Designing a minibinder against Pcc1

The target is the transcription factor Pcc1 from a Desulfurococcaceae archaeon.

Target sequence: MRLGITYRVRADSSVLNALHRALVPEILSLPSTCTGEVSTTQSDLVILVECSSLSKLRAVNNNLIGLVILLLRIVGELSNDRDST

Starting binder: MLSRLVRRLRRRRRRTRVIARVFNNIFWELVERVRDEGVDRLDIEVVIVVADDEAPPEPFDARFSIRDGVVTATLTVGNATLTRSMRVRRRRR

Modelled complex:
């Protein structure tokens, strides 16, 4: 049985490029019971993950989502000028 | 100086883990509701607020939905939107 999740991030292209660079190693290091792809367009980054069980899918996604949220918080702060004033 | 910066970085990572945990827990609960109870349609709006003694409360808007067997969760982080979706089939017994 294969179970899959799709992630879609809509953000500025510079943010998406940073995410893509950080996520490729994570996708390449997935356990053998899971597969993943990451790709970008001008406005979206898309991650597809499939695993053989729900528990494996859940564990992989816990790691991915934490990294994505952290990067969005860091990059969002750098691209905003409100804190500097 | 350096130890204060390290503590701030560790706190930021910890707060991010809390946000991710709440967001994930609700998502997987909804997956189970579809699988076990056959929930067809649901919309929930949630504000996740992370707070500690050293920094102001930080709110995050999240939305969860079920439609046609697809569980969708959206989190807004600054100007970015993160959406996670999964097609889920109801268990037959």
């Amino acid at each position: 049985m294969r179970l899959g999740i799709t992630y879609r991030v809509r953000a500025d292209s510079s943010v998406l490029n940073a995410l893509h660079r950080a996520l490729v190693p994570e996708i390449l290091s997935l356990p053998s019971t899971c597969t993943g792809e990451v790709s970008t367009t001008q406005s979206d980054l898309v991650i597809l993950v499939e695993c053989s069980s729900l528990s494996k899918l859940r564990a992989v996604n816990n790691n991915l989502i934490g990294l994505v949220i952290l990067l969005l918080r860091i990059v969002g702060e750098l691209s905003n000028d409100r804190d500097s004033t | 100086m350096l130890s204060r910066l390290v503590r701030r970085l560790r706190r930021r990572r910890r707060r991010t883990r809390v946000i991710a945990r709440v967001f994930n827990n609700i998502f997987w609960e909804l997956v189970e509701r579809v699988r076990d109870e056959g929930v067809d349609r649901l919309d929930i709006e949630v504000v996740i607020v992370v707070a500690d003694d050293e920094a102001p409360p930080e709110p995050f808007d999240a939305r969860f939905s079920i439609r046609d067997g697809v569980v969708t969760a959206t989190l807004t982080v600054g100007n970015a939107t993160l959406t996670r979706s999964m097609r889920v089939r109801r268990r037959r017994r």

All structures and binding changes here come from a computer model's assessment of predicted interfaces, with nothing measured.

1. Problem: What happens with alanine in place of both Glu58 and Thr83, on the binder's second and fourth strands? Solution: Predicted binding is much weaker, so the starting design remains the current lead. There, Glu58 forms a salt bridge with target Arg73, and Thr83 pairs backbones with target Arg8. Alanine cannot supply the charge and suits strands less than threonine. Either could matter, but the variant has no reliable pose to inspect.

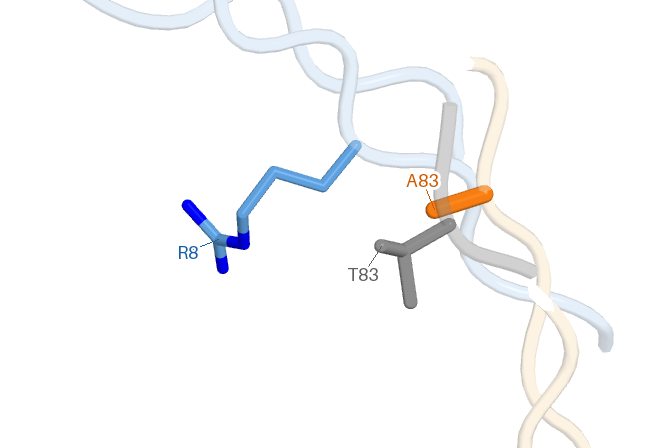
Alanine in place of Thr83 near target Arg8, overlaid on the earlier pose, with the old side chain gray, the new orange and the target blue. Throughout, dashed lines are the polar contacts of just the one model drawn; the discussion ignores those that don't recur across predictions.

2. Problem: How does the binder fare with threonine in place of Ser85, on the fourth strand, and glutamate in place of loop residue Arg89? Solution: It comes out ahead in the prediction and becomes the current lead. Position 85 keeps its backbone hydrogen bond with target Thr6, while neither residue at 89 makes steady contact. Elsewhere, binder Asn24 and Trp28 gain contacts with target Asn62, and binder Glu32 forms a salt bridge with target Arg58. Threonine may steady the strand, but neither replacement is tested alone.

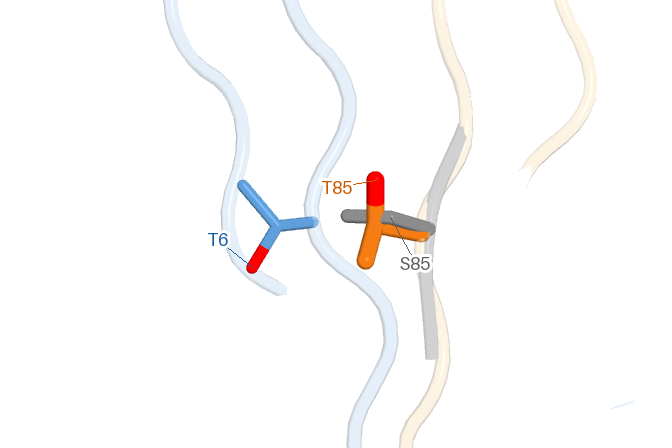
Threonine in place of Ser85, with target Thr6.

3. Problem: What follows from glutamate in place of Arg13 and asparagine in place of Ala20, both in the binder's first helix? Solution: The pair is predicted to diminish binding and is dropped. Position 13 still rests against target Leu70. Where alanine only grazed the target, Asn20 meets Ile65 and Gly66 and hydrogen-bonds to the backbone of Asn62, while binder Leu82 loses target Tyr7. Burying a polar group may cost more than its bond returns, though the charge reversal could also be responsible.

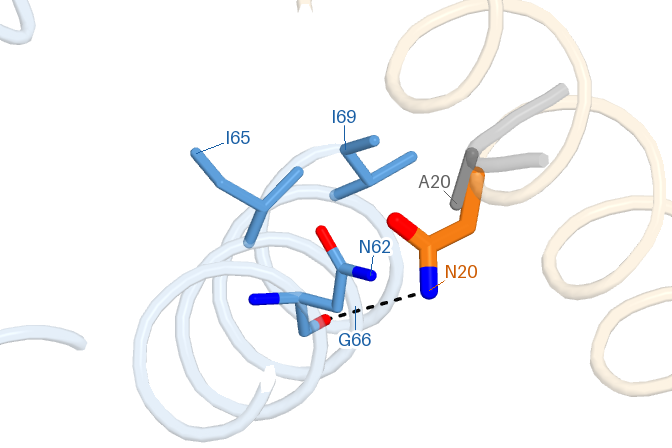
Asparagine in place of Ala20, with target Asn62, Ile65, Gly66 and Ile69.

4. Problem: What is the effect of isoleucine in place of Arg12, in the same helix? Solution: Predicted binding is stronger, making this the current lead. Arginine lay against target Leu70, Arg73 and Ile74 and formed a salt bridge with Glu77. Isoleucine keeps the backbone hydrogen bond to Arg73 and nestles against Arg73 and Glu77. Binder Arg8 gains a salt bridge with target Asp81 and binder Leu82 reaches target Ile69, although binder Glu32 loses its bridge. Removing a positive charge beside target Arg73 may help.

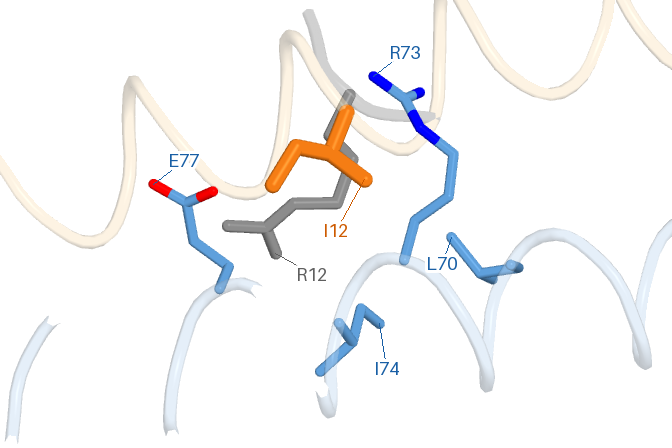
Isoleucine in place of Arg12, with target Leu70, Arg73, Ile74 and Glu77.

5. Problem: What about alanine in place of Ser3, in the first helix, with asparagine in place of Arg84, on the fourth strand? Solution: This variant is more likely to bind, by the model, and becomes the current lead. Position 3 has no steady contact either way. Asn84 keeps arginine's contact with target Tyr7 and hydrogen bond to Asn61, but gives up Ile5 and Ile65. Binder Phe27, Asn24 and Trp28 newly reach target Ile5, Ile65 and Leu57, respectively, though Trp28 loses its bond to Asn62. A shorter side chain may let the helix settle closer, but Ala3 could contribute too.

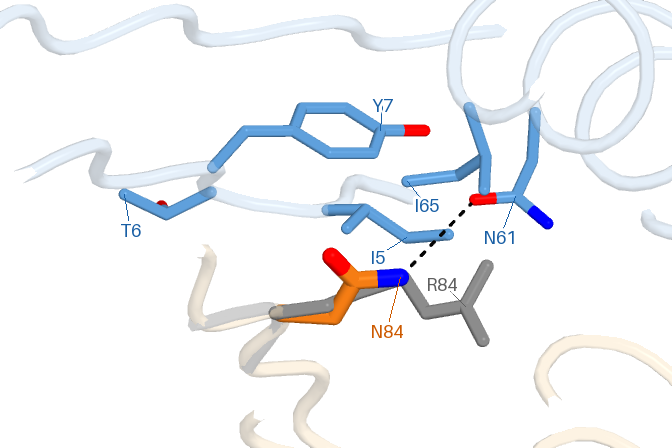
Asparagine in place of Arg84, with target Ile5, Thr6, Tyr7, Asn61 and Ile65.

6. Problem: How do lysine in place of Arg35, in the first helix, and valine in place of Thr85 affect the binder? Solution: Predicted binding is about the same, and the current lead stays. Lysine lies against target Leu54 as arginine did, and valine preserves the backbone bond with target Thr6. Both replacements are conservative in shape. The bridge from binder Glu32 to target Arg58, which comes and goes, is absent without evident cost.

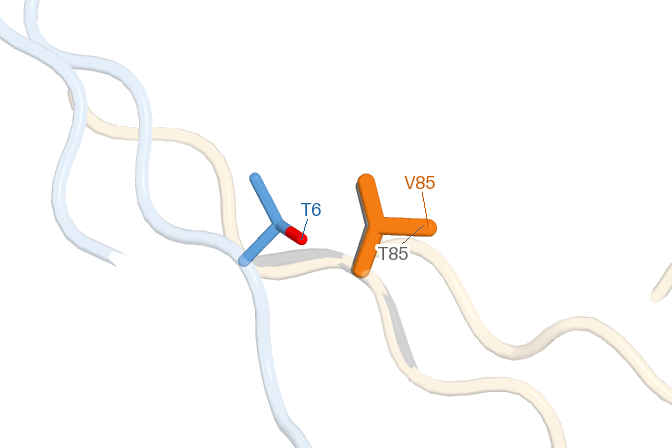
Valine in place of Thr85, with target Thr6.

7. Problem: What does leucine in place of Ala80, on the fourth strand, do? Solution: It is predicted to diminish binding sharply and is discarded. Leucine touches the same target residues as alanine, Ala11 and Leu72, while binder Asn24 loses its packing against target Asn62 and binder Asn84 its bond to Asn61. The extra bulk probably disturbs the fit further along the interface.

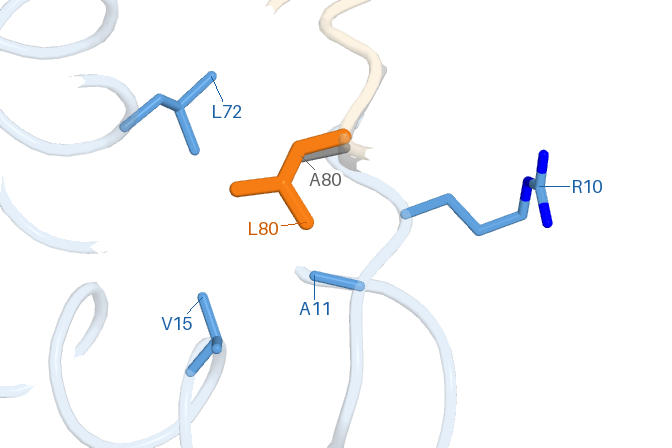
Leucine in place of Ala80, with target Arg10, Ala11, Val15 and Leu72.

8. Problem: What results from methionine in place of helix residue Ala20 and proline in place of strand residue Leu82? Solution: The variant falls far behind in the prediction and is set aside. The model cannot place it with confidence. In the current lead, Leu82 sits against target Ile65 and Val68, and Ala20 lightly brushes Ile65, Gly66 and Ile69. Proline could distort the pairing strand, and methionine could crowd the target helix.

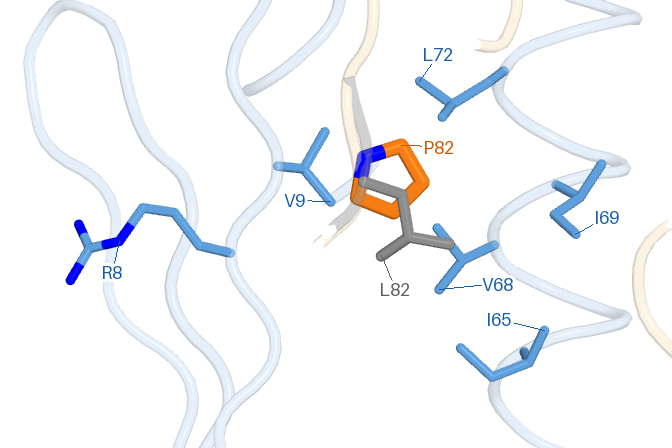
Proline in place of Leu82, overlaid on the earlier pose, with target Arg8, Val9, Ile65, Val68, Ile69 and Leu72.

9. Problem: How does the fourth strand take tyrosine in place of both Ala80 and Leu82? Solution: Predicted binding is far weaker, so neither is kept. Both retain the old contacts, with Tyr80 adding target Val15 and Val75 and Tyr82 adding target Tyr7. Yet binder Asn24 and Asn84 lose the same contacts as with Leu80, and binder Ile19 leaves target Arg73. Crowding again seems plausible, though the tyrosines' separate effects are unknown.

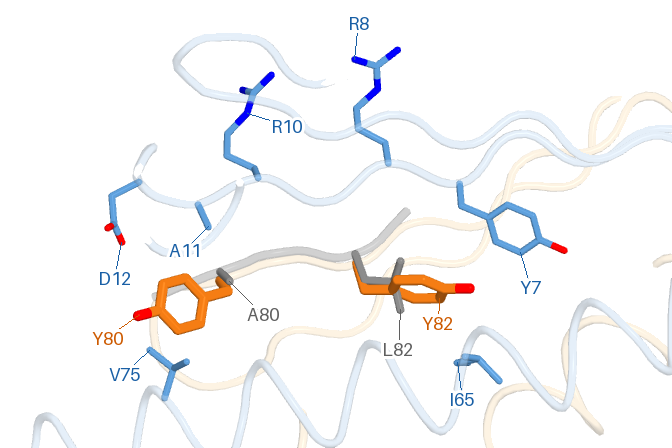
Tyrosine in place of Ala80 and Leu82, with target Tyr7, Arg8, Arg10, Ala11, Ile65 and Val75.

10. Problem: What changes with methionine in place of Phe60, on the second strand? Solution: The prediction is essentially level, and Phe60 stays. Both side chains lie against target Arg73, suggesting that a flexible nonpolar chain serves here about as well as an aromatic ring.

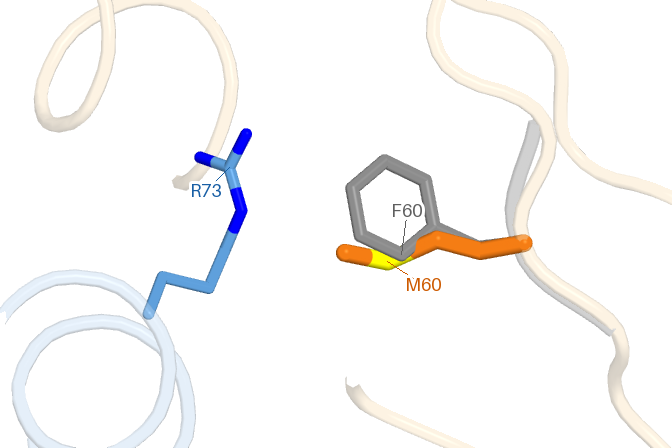
Methionine in place of Phe60, with target Arg73.

11. Problem: What happens with tyrosine in place of Thr83 and valine in place of Asn84, neighbors on the fourth strand? Solution: The variant is much less likely to bind, by the model, and is dropped. The pose shifts and neither position holds steady contact, removing the backbone pairing with target Arg8 and the contacts with Tyr7 and Asn61. Binder Ile12 and Thr16 also lose their hydrogen bonds to target Arg73. New helix contacts with target Leu54, Gly66 and Leu78 apparently cannot compensate. Which replacement causes the shift is unresolved.

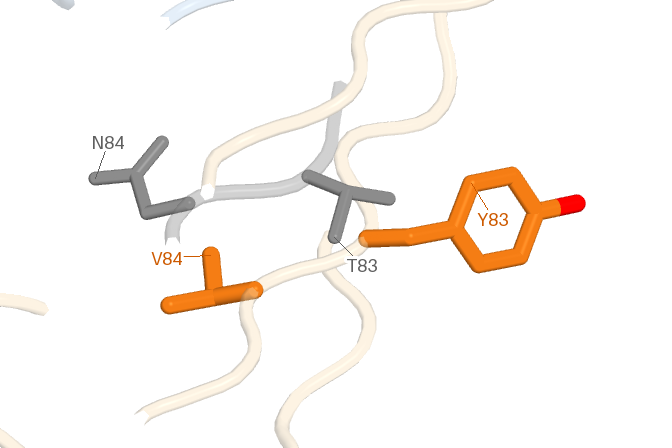
Tyrosine in place of Thr83 and valine in place of Asn84, with the old binder overlaid on the new pose.

12. Problem: What is the effect of phenylalanine in place of Asn25, in the first helix, and glycine in place of Leu82? Solution: The pair comes out far behind in the prediction and is not retained. No dependable pose emerges. Asn25 only skims target Arg58, whereas glycine removes the side chain that meets target Ile65 and Val68 and may loosen the strand. That makes glycine the likelier cause, without clearing phenylalanine.

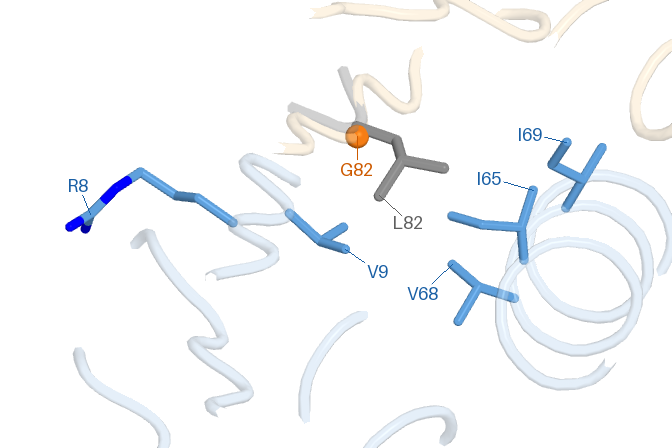
Glycine in place of Leu82, overlaid on the earlier pose, with target Arg8, Val9, Ile65, Val68 and Ile69.

13. Problem: How does the binder fare with glutamine in place of Trp28, in the first helix? Solution: Predicted binding is weaker, so tryptophan stays. Its broad ring covers target Ile5, Leu54, Leu57, Arg58 and Asn61. Glutamine reaches only Arg58, and binder Asn24 loses its packing against target Asn62. A new hydrogen bond to Arg58 seems a poor trade for covering this largely nonpolar patch.

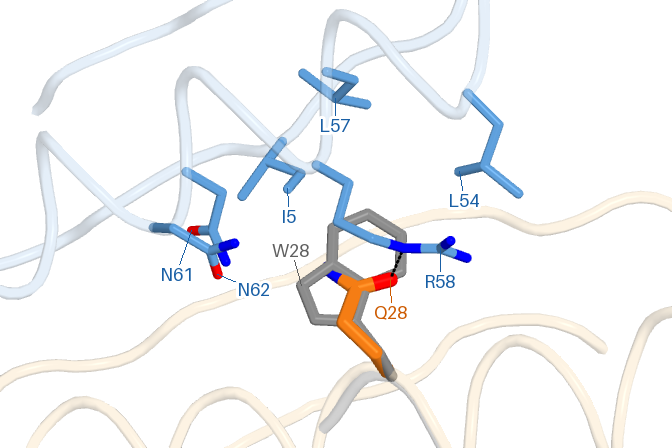
Glutamine in place of Trp28, with target Ile5, Leu54, Leu57, Arg58, Asn61 and Asn62.

14. Problem: What does isoleucine in place of Val46, on the first strand, do? Solution: It leaves predicted binding about unchanged and is not adopted. Neither residue steadily touches the target, and both suit a strand. Binder Ile19 loses contact with target Arg73, with little apparent consequence.

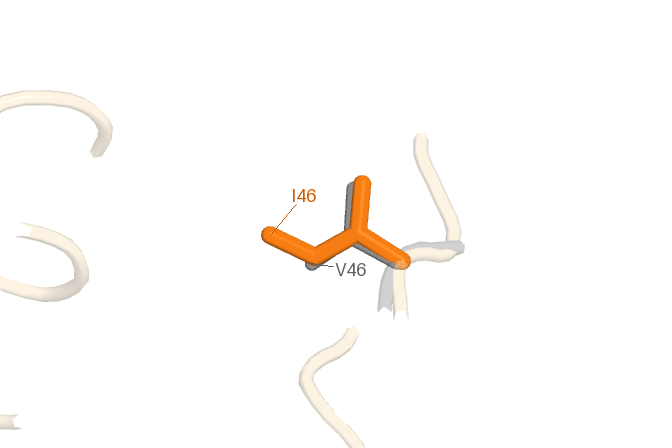
Isoleucine in place of Val46, with no target residue close enough to draw.

15. Problem: What follows from tryptophan in place of loop residue Glu89? Solution: The model sees little difference, and Glu89 remains. Tryptophan rests on target Met1, which glutamate hardly reaches. A contact with this possibly mobile chain end seems to add little.

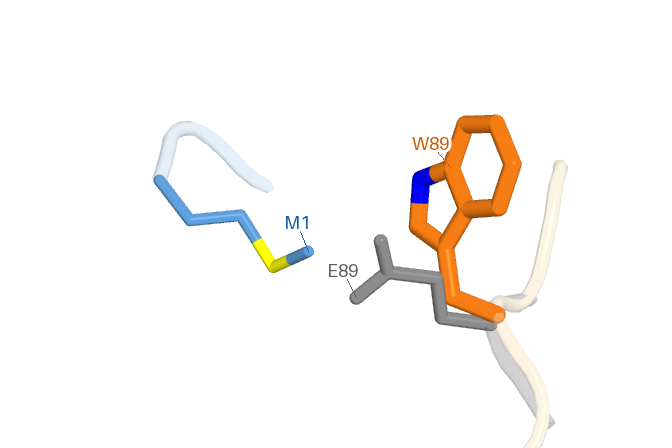
Tryptophan in place of Glu89, with target Met1.

16. Problem: What results from phenylalanine in place of Asn84 and serine in place of Thr85? Solution: The variant runs about even in the prediction, so the current lead stands. Phenylalanine keeps target Tyr7 and exchanges the hydrogen bond to Asn61 for packing against Ile5 and Ile65, while serine maintains the backbone bond with Thr6. Binder Trp28 gains a bond to target Asn61 as binder Asn24 loses its own, and binder Phe27 leaves target Ile5. Gains and losses may roughly cancel.

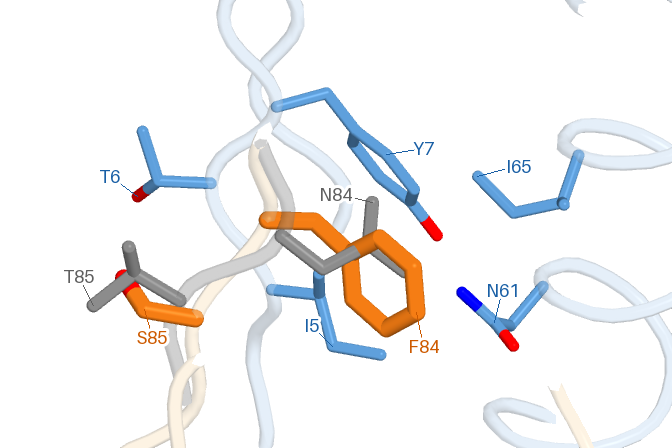
Phenylalanine in place of Asn84 and serine in place of Thr85, with target Ile5, Thr6, Tyr7, Asn61 and Ile65.

The best design overall is variant 5, carrying Ala3, Ile12, Asn84, Thr85 and Glu89. Its predicted binding is far stronger than the starting design's, and the model is confident in its interface.

Final binder: MLARLVRRLRRIRRRTRVIARVFNNIFWELVERVRDEGVDRLDIEVVIVVADDEAPPEPFDARFSIRDGVVTATLTVGNATLTNTMRVERRRR

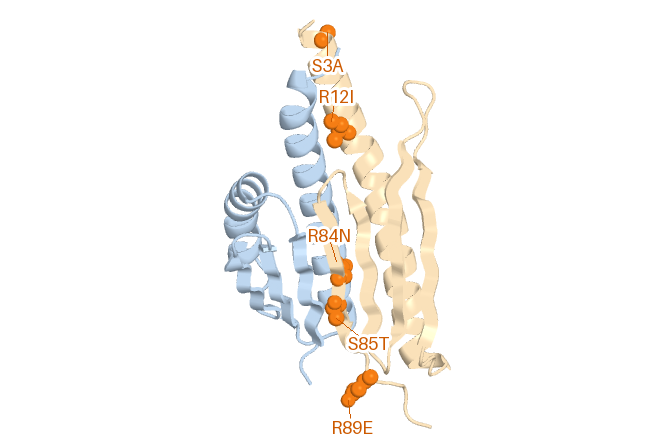
The final complex, with the target pale blue, the binder pale orange and side chains that differ from the start as orange spheres.

The predictions favor a binder whose strand pairs, through positions 81, 83 and 85, with target Arg10, Arg8 and Thr6, while its helix lies along the target's helical face. On the strand, they favor small Ala80 and medium-sized, nonpolar Leu82, along with Thr83, although 82 and 83 change only in combinations. Position 84 accommodates asparagine or, alongside Ser85, phenylalanine. On the helix, they favor a large aromatic at 28 over target Ile5, Leu54 and Leu57, and isoleucine over arginine at 12. Target Arg73 is held by hydrogen bonds from binder Ile12 and Thr16, acidic Glu58 and a nonpolar residue at 60. The predictions argue against bulk at 80 and glutamine at 28 and, less directly, against proline, glycine or tyrosine at 82, enlarging Ala20, and removing the charge at 58.